# Mutational analysis of an antibody Fv directed at centromere protein M

The target was amphibian centromere protein M, possibly a single domain of it. Its site comprised two largely helical stretches, adjoining loops and the N-terminus.

Target sequence: MSVLKPFDKMPVLNMATVLFVGTDESCMEQLAEAMMKESKTFDVKIHLAKSLPLPAEKDHLRPRIDLIVFLINLQSQLSFTTVVSSLSHVDASFFLGKVCFLATGGGQMKHTIVEMPTVKKLADSYLSILLFSELNLHDVI

Starting Fv: VH: EVQLVESGGGLVQPGGSLRLSCAASGFTFRNAFMTWVRQAPGKGLEWVSVIFLGGNTNYADSVKGRFTISRHNSKNTLFLQMNSLRAEDTAVYYCARAGSAFAMDVWGQGTTVTVSS VL: DIQMTQSPSSLSASVGDRVTITCRASQSVYSFLNWYQQKPGKAPKLLIFAVSNLQTGAPSRFSGSGSGTDFTLTISSLQPEDFATYYCQQGDIFSPWTFGQGTKLEIK

Computed backbone of the complex, before any changes:
């Protein structure tokens, strides 16, 4: 079982590699497409994973990871617990500006399964940016 | 090269106060989760407190409201302020750095606190 | 609070034996489960972190396994220097952290 570390491989010139970790593959694919479309000054490569640790074969072959984005679907307890478990496989040095949490599924809904204060506490504990998205599937396009 | 050195232990009367310090070197202190763990004579390990990267803290129920963890990042120093001390607070107090999975991968040598009349 | 229960509390074994120590959490700790070795008069030393990752400098005869609430530390072939007390620890971010009560491993 491996722990992701920043700067563990040689960089690729003019390219940033972002690892999306989350259980909602469709949401991650849409976000990855949008992010690559907006890139202007360098290439952005997006790798998707449902959880950490990565499978050994993928972990060996992957490029250096420059940013990890953890997606938390506020309507899915499984999404939240999977992200929490995955965090134990990330080296503490990643939390120096190389991790972002993205909460989805909280749009205009009155009630969410995963409470926002809980997600905020998680992000604060890791000194990591918490962003919100209206990825409740009606406005992703 | 990575070191944690505790200081400030000693003998104190019940109800008294004491401040422990932990000097860190060999790593970027502000980037570390820092924690205190204690061990009473002949007993097991007891976690005391943690300070997370964002400055938020957590405490064992046995010390909550009496102990305060804090850090001074520019001086590479962790503190434990202990107030309203009780005989059961008698222990060796270890400073530790927590890493992945909040595993304590670096420990100091410990400083002894004795609470006795 | 999450209670961590180790089994056995003490154990006698011979050099060369395979030793298994278990740790049970009262609720899921995900993969935030770590193992430490402590010798008398010394600070604890991290052996295994995040269930199964061997700490740098720890002997390869130590291994960890398990998930959720049930975890195991295994020593594949006991050496004289392995006689010590072993602790599991959970690091759940939403709960006070706790250690198991310890398992004292003695020479038979």
């Amino acid at each position: 079982m491996s722990v992701l570390k920043p700067f563990d491989k040689m960089p690729v010139l003019n390219m940033a590699t972002v690892l999306f970790v989350g259980t909602d593959e469709s949401c991650m694919e849409q976000l990855a497409e949008a992010m690559m479309k907006e890139s202007k000054t360098f290439d952005v490569k997006i790798h998707l994973a449902k959880s950490l640790p990565l499978p050994a074969e993928k972990d060996h072959l992957r490029p250096r990871i420059d940013l990890i984005v953890f997606l938390i679907n506020l309507q899915s307890q499984l999404s939240f617990t999977t992200v929490v478990s995955s965090l134990s496989h990330v080296d503490a040095s990643f939390f120096l500006g190389k991790v972002c949490f993205l909460a989805t599924g909280g749009g205009q809904m009155k009630h969410t399964i995963v409470e926002m204060p809980t997600v905020k506490k998680l992000a604060d504990s890791y000194l990591s940016i918490l962003l919100f998205s209206e990825l409740n599937l009606h406005d992703v396009i | 090269e990575v070191q944690l050195v505790e200081s400030g232990g000693g003998l104190v009367q019940p109800g008294g106060s004491l401040r422990l310090s932990c000097a860190a070197s060999g790593f970027t202190f502000r980037n570390a989760f820092m924690t205190w763990v204690r061990q009473a004579p002949g007993k097991g390990l007891e976690w005391v407190s943690v300070i997370f990267l964002g400055g938020n803290t957590n405490y064992a129920d046995s010390v909550k409201g009496r102990f305060t963890i804090s850090r001074h990042n520019s001086k590479n120093t962790l503190f434990l302020q202990m107030n309203s001390l009780r005989a059961e607070d008698t222990a060796v107090y270890y400073c530790a750095r927590a890493g992945s999975a909040f595993a304590m991968d670096v420990w100091g040598q410990g400083t002894t606190v004795t609470v006795s009349s | 609070d999450i209670q961590m229960t180790q089994s056995p509390s003490s154990l006698s074994a011979s050099v060369g034996d395979r030793v298994t120590i278990t740790c049970r959490a009262s609720q899921s700790v995900y993969s935030f489960l770590n193992w430490y070795q402590q010798k008398p008069g010394k600070a604890p030393k991290l052996l295994i972190f995040a269930v199964s990752n061997l700490q740098t400098g720890a002997p390869s005869r130590f291994s960890g396994s398990g998930s959720g609430t049930d975890f195991t530390l295994t020593i594949s072939s006991l050496q004289p220097e392995d006689f010590a007390t072993y602790y599991c620890q959970q690091g759940d971010i939403f709960s006070p952290w706790t250690f198991g009560q310890g398992t004292k491993l003695e020479i038979k």

All structures and changes in binding described here were predicted, and none was measured. Antibody residues are numbered sequentially along each chain. Each round was compared with the parent sequence, the best design up to that point.

Initially, the heavy chain lay mainly against target Asp124 to Leu127, also reaching Ser88, Val90 and Leu96. The light chain contacted the target helices around Val84 and Leu122, along with the N-terminus.

## Round 1: light-chain S31D/I93V

S31D/I93V was predicted to be beneficial and became the parent sequence. In CDR-L1, Ser31 had only grazed the target, whereas Asp31 packed against target His89 and hydrogen-bonded to it. In CDR-L3, shortening Ile93 to valine loosened contact with target Leu122, Ser125 and Tyr126. The carboxylate–imidazole pairing plausibly helped, although neither mutation was tested alone.

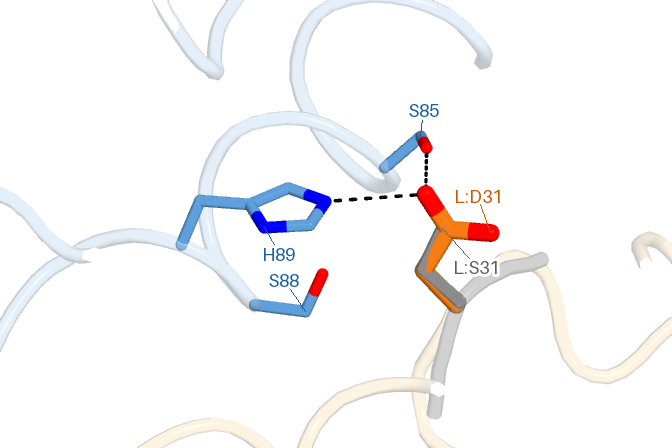
Light-chain S31D near target Ser85, Ser88 and His89, with the old side chain gray, the new one orange and target residues blue. Dashes in these pictures mark polar contacts in a single prediction; the discussion ignores those that don't recur across predictions.

## Round 2: heavy-chain N31K/light-chain F32Y

N31K/F32Y ranked higher and was carried forward. Lys31 in CDR-H1 rested on target Leu96, as asparagine had. In CDR-L1, Phe32 had packed against target Val84, Leu87 and Ser88. Tyr32 stayed against Val84 and Ser88 and added hydrogen bonds to their backbones and to target Tyr126, suggesting that a hydroxyl suited this partly polar surface.

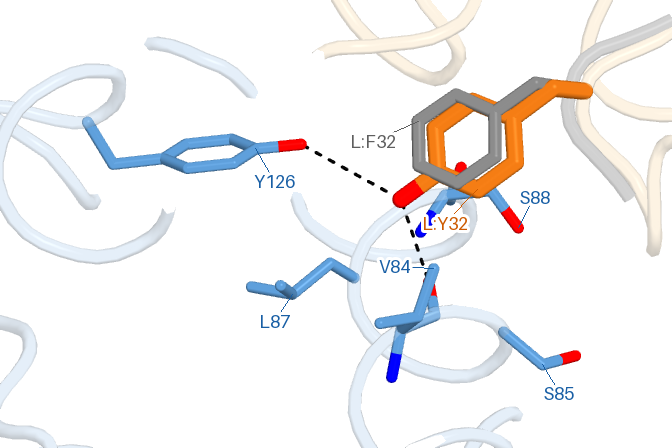
Light-chain F32Y among target Val84, Leu87, Ser88 and Tyr126.

## Round 3: heavy-chain N56K/light-chain Y32F

N56K/Y32F was expected to reduce affinity sharply and was discarded. In CDR-H2, Lys56 exchanged the asparagine's hydrogen bond to target Ser125 for a salt bridge with Asp124, while light-chain Phe32 lost the tyrosine's hydrogen bonds. Heavy-chain Phe33 and Leu53 also came off target Tyr126, and Leu53 lost its backbone bond to Ser125. The new charge pair apparently could not compensate.

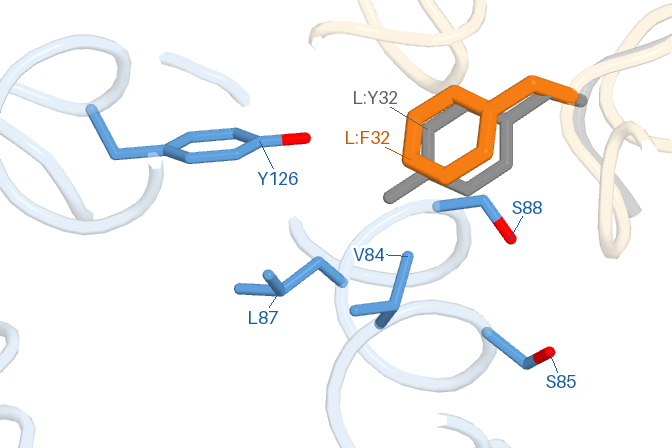
Light-chain Y32F beside target Val84, Ser88 and Tyr126.

## Round 4: heavy-chain G54Y/S100D

G54Y/S100D ranked far lower than the parent sequence. Gly54 in CDR-H2 had shared a backbone hydrogen bond with target Asp124, and Ser100 in CDR-H3 had bonded to the backbone of target Val90. The variant could not be placed reliably, so crowding by tyrosine or burial of the aspartate's charge remained conjecture.

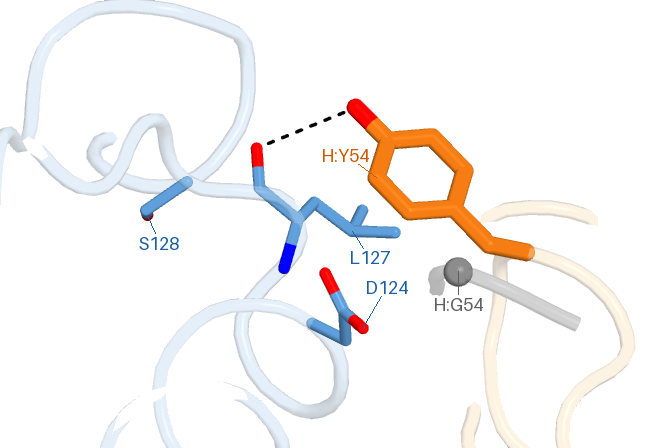
Heavy-chain G54Y near target Asp124, Leu127 and Ser128.

## Round 5: heavy-chain F52L/light-chain A50E

F52L/A50E was predicted to be strongly deleterious and was dropped. Phe52 in CDR-H2 had covered target Ser125, while Ala50 in CDR-L2 had brushed target Ser88 and His89. No dependable complex emerged. Losing a flat ring or introducing a long acidic side chain could each have been responsible.

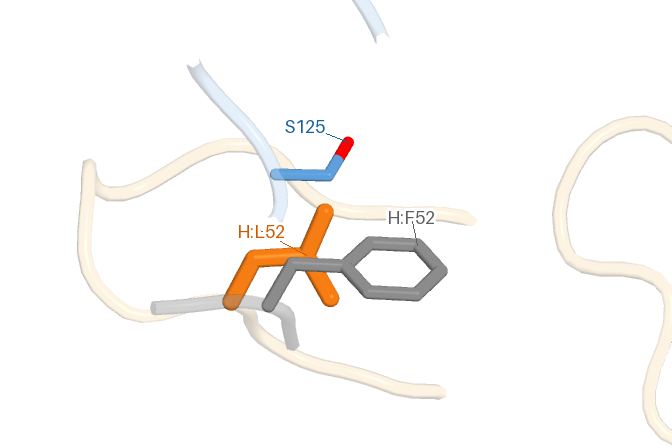
Heavy-chain F52L, overlaid on the parent pose, beside target Ser125.

## Round 6: heavy-chain L53P/light-chain D31V

L53P/D31V was far inferior by the score, and its binding geometry was uncertain. Leu53 in CDR-H2 had packed against target Phe95, Tyr126 and Leu127 and bonded backbone to backbone with Ser125. Proline, rigid and lacking an amide hydrogen, may have disrupted that arrangement, while valine could not replace the light-chain Asp31 hydrogen bond to target His89.

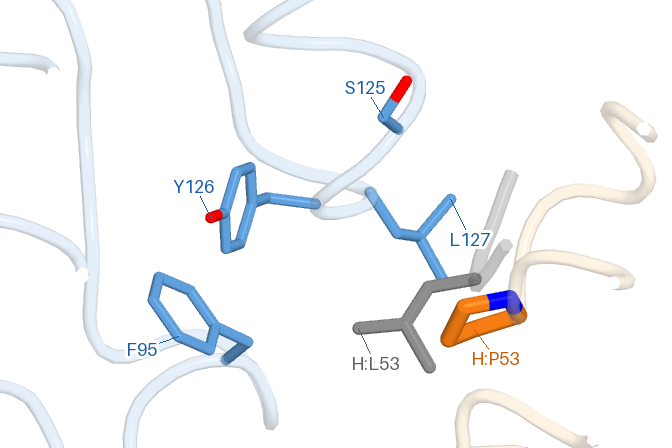
Heavy-chain L53P, overlaid on the parent pose, with target Phe95, Ser125, Tyr126 and Leu127.

## Round 7: heavy-chain A101D/light-chain F94I

A101D/F94I was expected to hurt considerably and was rejected. Asp101 in CDR-H3 met target Ser88, as alanine had. In CDR-L3, Phe94 had nestled among target Phe80, Thr118, Lys121 and Leu122, but isoleucine only skimmed Thr118 and Lys121. Light-chain packing against target His89 and Val3 also disappeared. These losses probably outweighed a new backbone hydrogen bond from heavy-chain Ser100 to target Tyr126.

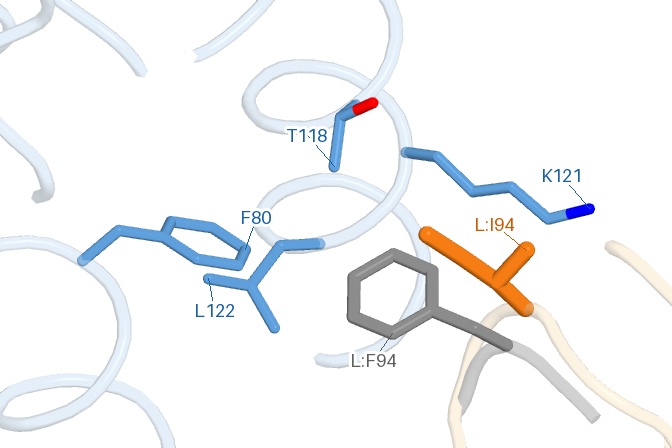
Light-chain F94I with target Phe80, Thr118, Lys121 and Leu122.

## Round 8: light-chain D31E/N53D

D31E/N53D ranked lower, leaving the parent sequence unchanged. The longer Glu31 hydrogen-bonded to target Ser85 instead of His89. Asp53 in CDR-L2, like the asparagine, made only glancing contact near the target's N-terminus. Side-chain length, and not just charge, therefore seemed to matter at light-chain position 31.

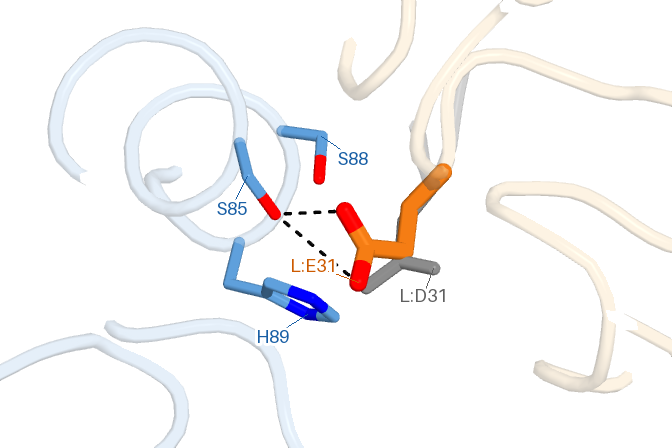
Light-chain D31E near target Ser85, Ser88 and His89.

## Round 9: heavy-chain L53P/light-chain Y30N

A large loss of affinity was predicted for L53P/Y30N, which gave no trustworthy model of the complex. Tyr30 in CDR-L1 had lain along target Thr81, Val84 and Ser85. Because both Pro53 variants fared badly, suspicion fell on disruption of the heavy-chain backbone pairing with target Ser125.

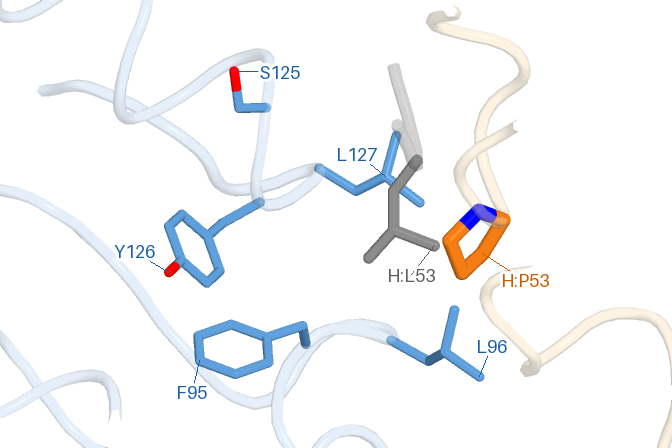
Heavy-chain L53P among target Phe95, Leu96 and Ser125 to Leu127.

## Round 10: heavy-chain F29V/light-chain N53S

F29V/N53S was superior by the score and became the parent sequence. Neither phenylalanine nor valine at CDR-H1 position 29 touched the target consistently, and light-chain Ser53 remained peripheral, grazing target Met1 and Ser2. Light-chain Val93 gained packing against target Lys121, but contacts at the mutated positions did not explain the improvement.

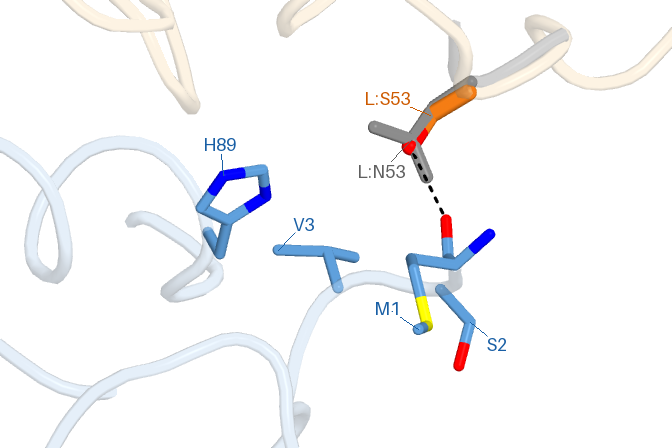
Light-chain N53S near target Met1, Ser2, Val3 and His89.

## Round 11: heavy-chain R30L/light-chain Y30N

R30L/Y30N was predicted to be roughly neutral and was not adopted. Leu30 in CDR-H1 lost the arginine's faint contact with target Leu127. Light-chain Asn30 gave up target Thr81 but retained Val84 and Ser85, adding hydrogen bonds to the latter, while light-chain Val93 slipped off target Tyr126. This apparent tolerance of Y30N further implicated the proline in round 9.

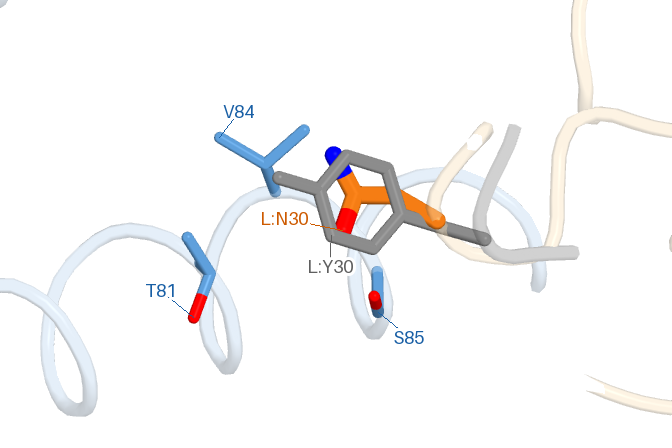
Light-chain Y30N along target Thr81, Val84 and Ser85.

## Round 12: heavy-chain F33L/light-chain V93Q

F33L/V93Q ranked far lower and could not be positioned with confidence. Phe33 in CDR-H1 had leaned on target Tyr126, and light-chain Val93 on target Lys121, Leu122, Ser125 and Tyr126. Removing a ring and adding a polar amide may have spoiled the nonpolar surroundings of that tyrosine.

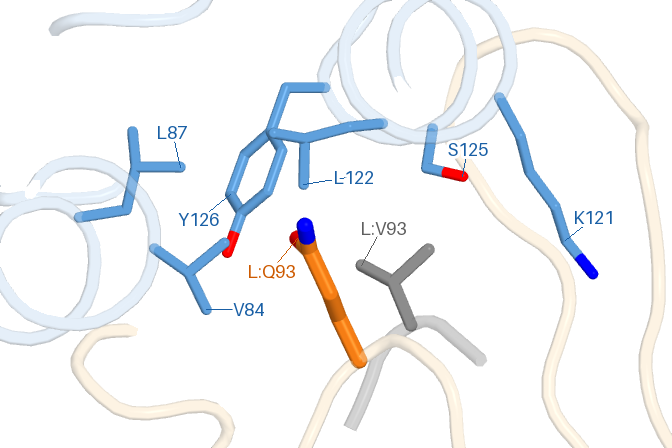
Light-chain V93Q, overlaid on the parent pose, with target Lys121, Leu122, Ser125 and Tyr126.

## Round 13: light-chain D31P/Y32F

D31P/Y32F was expected to reduce affinity greatly and was set aside. Pro31 touched target Ser85 instead of bonding to His89, and Phe32 kept its packing but again lost the hydrogen bonds to target Val84, Ser88 and Tyr126. Other binder residues lost packing against target Thr81, Ser88 and Ser125, suggesting a wider loosening.

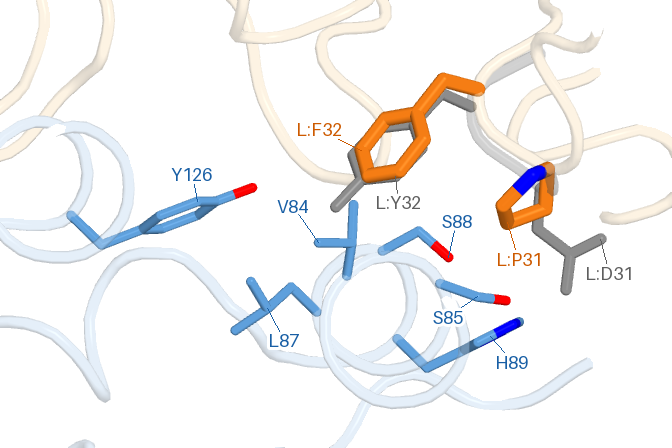
Light-chain D31P/Y32F with target Val84, Ser85, Ser88, His89 and Tyr126.

## Round 14: heavy-chain L53I/N56Y

By the score, L53I/N56Y was far inferior to the parent sequence. Ile53 shifted from target Phe95 and Tyr126 to Leu96 and Leu127, and Tyr56 found no lasting contact. The hydrogen bonds from heavy-chain positions 53, 54 and 56 to target Asp124 and Ser125 all vanished. Branching near the backbone or added aromatic bulk may have displaced CDR-H2.

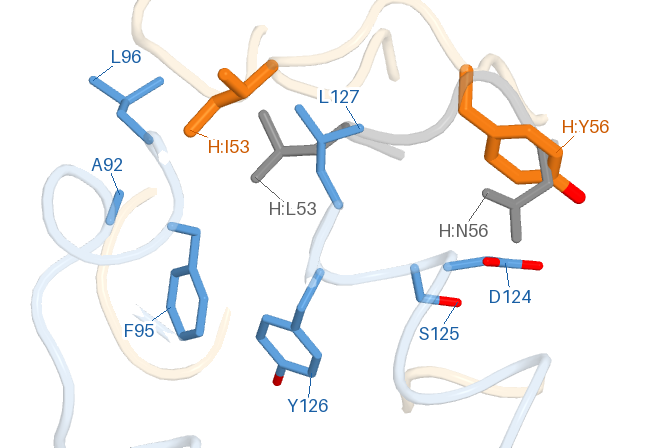
Heavy-chain L53I/N56Y near target Phe95, Leu96 and Asp124 to Leu127.

## Round 15: heavy-chain S100I/A101Q

S100I/A101Q was predicted to be deleterious and was not kept. Ile100 traded the serine's hydrogen bond for broad packing against target Val90, Asp91, Ala92, Phe95 and Tyr126. Gln101 reached target Met1 and bonded to the Ser88 backbone. However, target Tyr126 lost its packing with heavy-chain Phe102 and its bond to light-chain Tyr32, so the extra bulk apparently cost more valuable contacts.

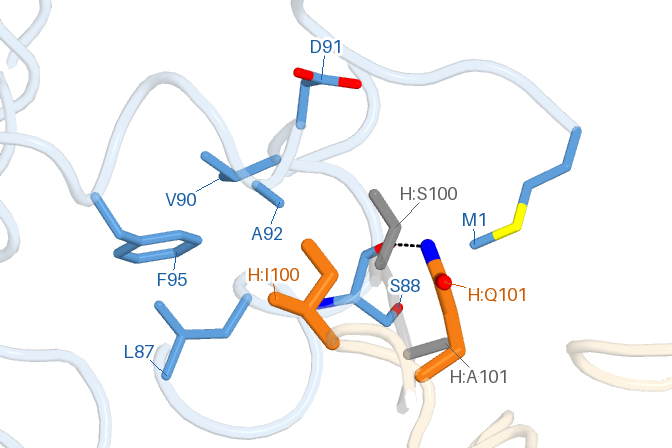
Heavy-chain S100I/A101Q with target Met1, Ser88, Val90 and Phe95.

## Round 16: heavy-chain S100N/A101V

S100N/A101V ranked lower than the parent sequence. Asn100 bonded to the target backbone at Ser88 rather than Val90, and Val101 retained the alanine's contact with Ser88. Light-chain Tyr32 lost its bond to that serine, while light-chain Asp31 gained one but stopped packing against target His89. Even modest enlargement seemed to disturb this network.

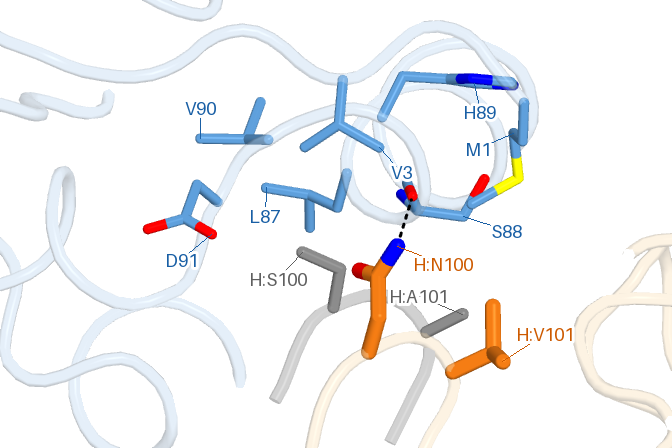
Heavy-chain S100N/A101V near target Ser88, His89 and Val90.

## Heavy-chain F29V/N31K with light-chain S31D/F32Y/N53S/I93V

The best design arose in round 10 and combined the mutations of rounds 1, 2 and 10. It ranked far higher than the starting Fv, and its interface was predicted with confidence.

Final Fv: VH: EVQLVESGGGLVQPGGSLRLSCAASGFTVRKAFMTWVRQAPGKGLEWVSVIFLGGNTNYADSVKGRFTISRHNSKNTLFLQMNSLRAEDTAVYYCARAGSAFAMDVWGQGTTVTVSS VL: DIQMTQSPSSLSASVGDRVTITCRASQSVYDYLNWYQQKPGKAPKLLIFAVSSLQTGAPSRFSGSGSGTDFTLTISSLQPEDFATYYCQQGDVFSPWTFGQGTKLEIK

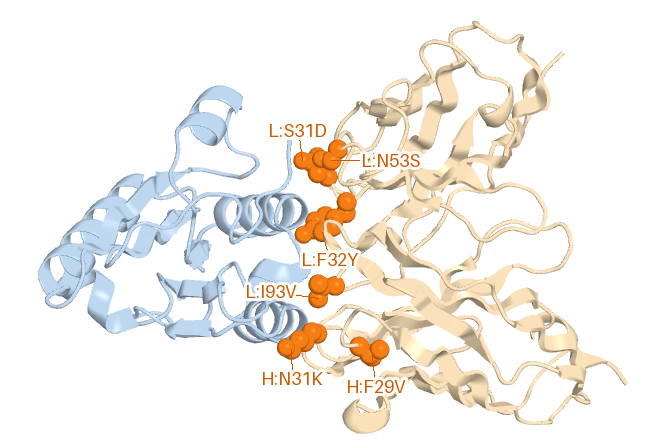
The final complex, with the target pale blue, the binder pale orange and side chains differing from the start as orange spheres.

## What the target wanted from a binder

Because mutations came in pairs, preferences at single positions remained inferences. In the light chain, the predictions favored a short acid, Asp31, facing target His89, and a hydroxyl-bearing ring, Tyr32, linking target Val84, Ser88 and Tyr126. Near target Leu122 they favored nonpolar Val93 and aromatic Phe94. Light-chain position 30 accepted tyrosine or asparagine.

In the heavy chain, they favored aromatic Phe33 and Phe102 against target Tyr126, with Phe52, Leu53, Gly54 and Asn56 holding CDR-H2 along target Asp124 and Ser125. Small residues, Ser100 and Ala101, suited the surface at target Val90 and Ser88.

The predictions argued against proline or isoleucine at heavy-chain position 53, bulk or charge at heavy-chain positions 54, 56, 100 and 101, and aliphatic replacements for the central rings. Added contacts did not pay when they came at the expense of the hydrogen bonds made by CDR-H2 and light-chain Tyr32.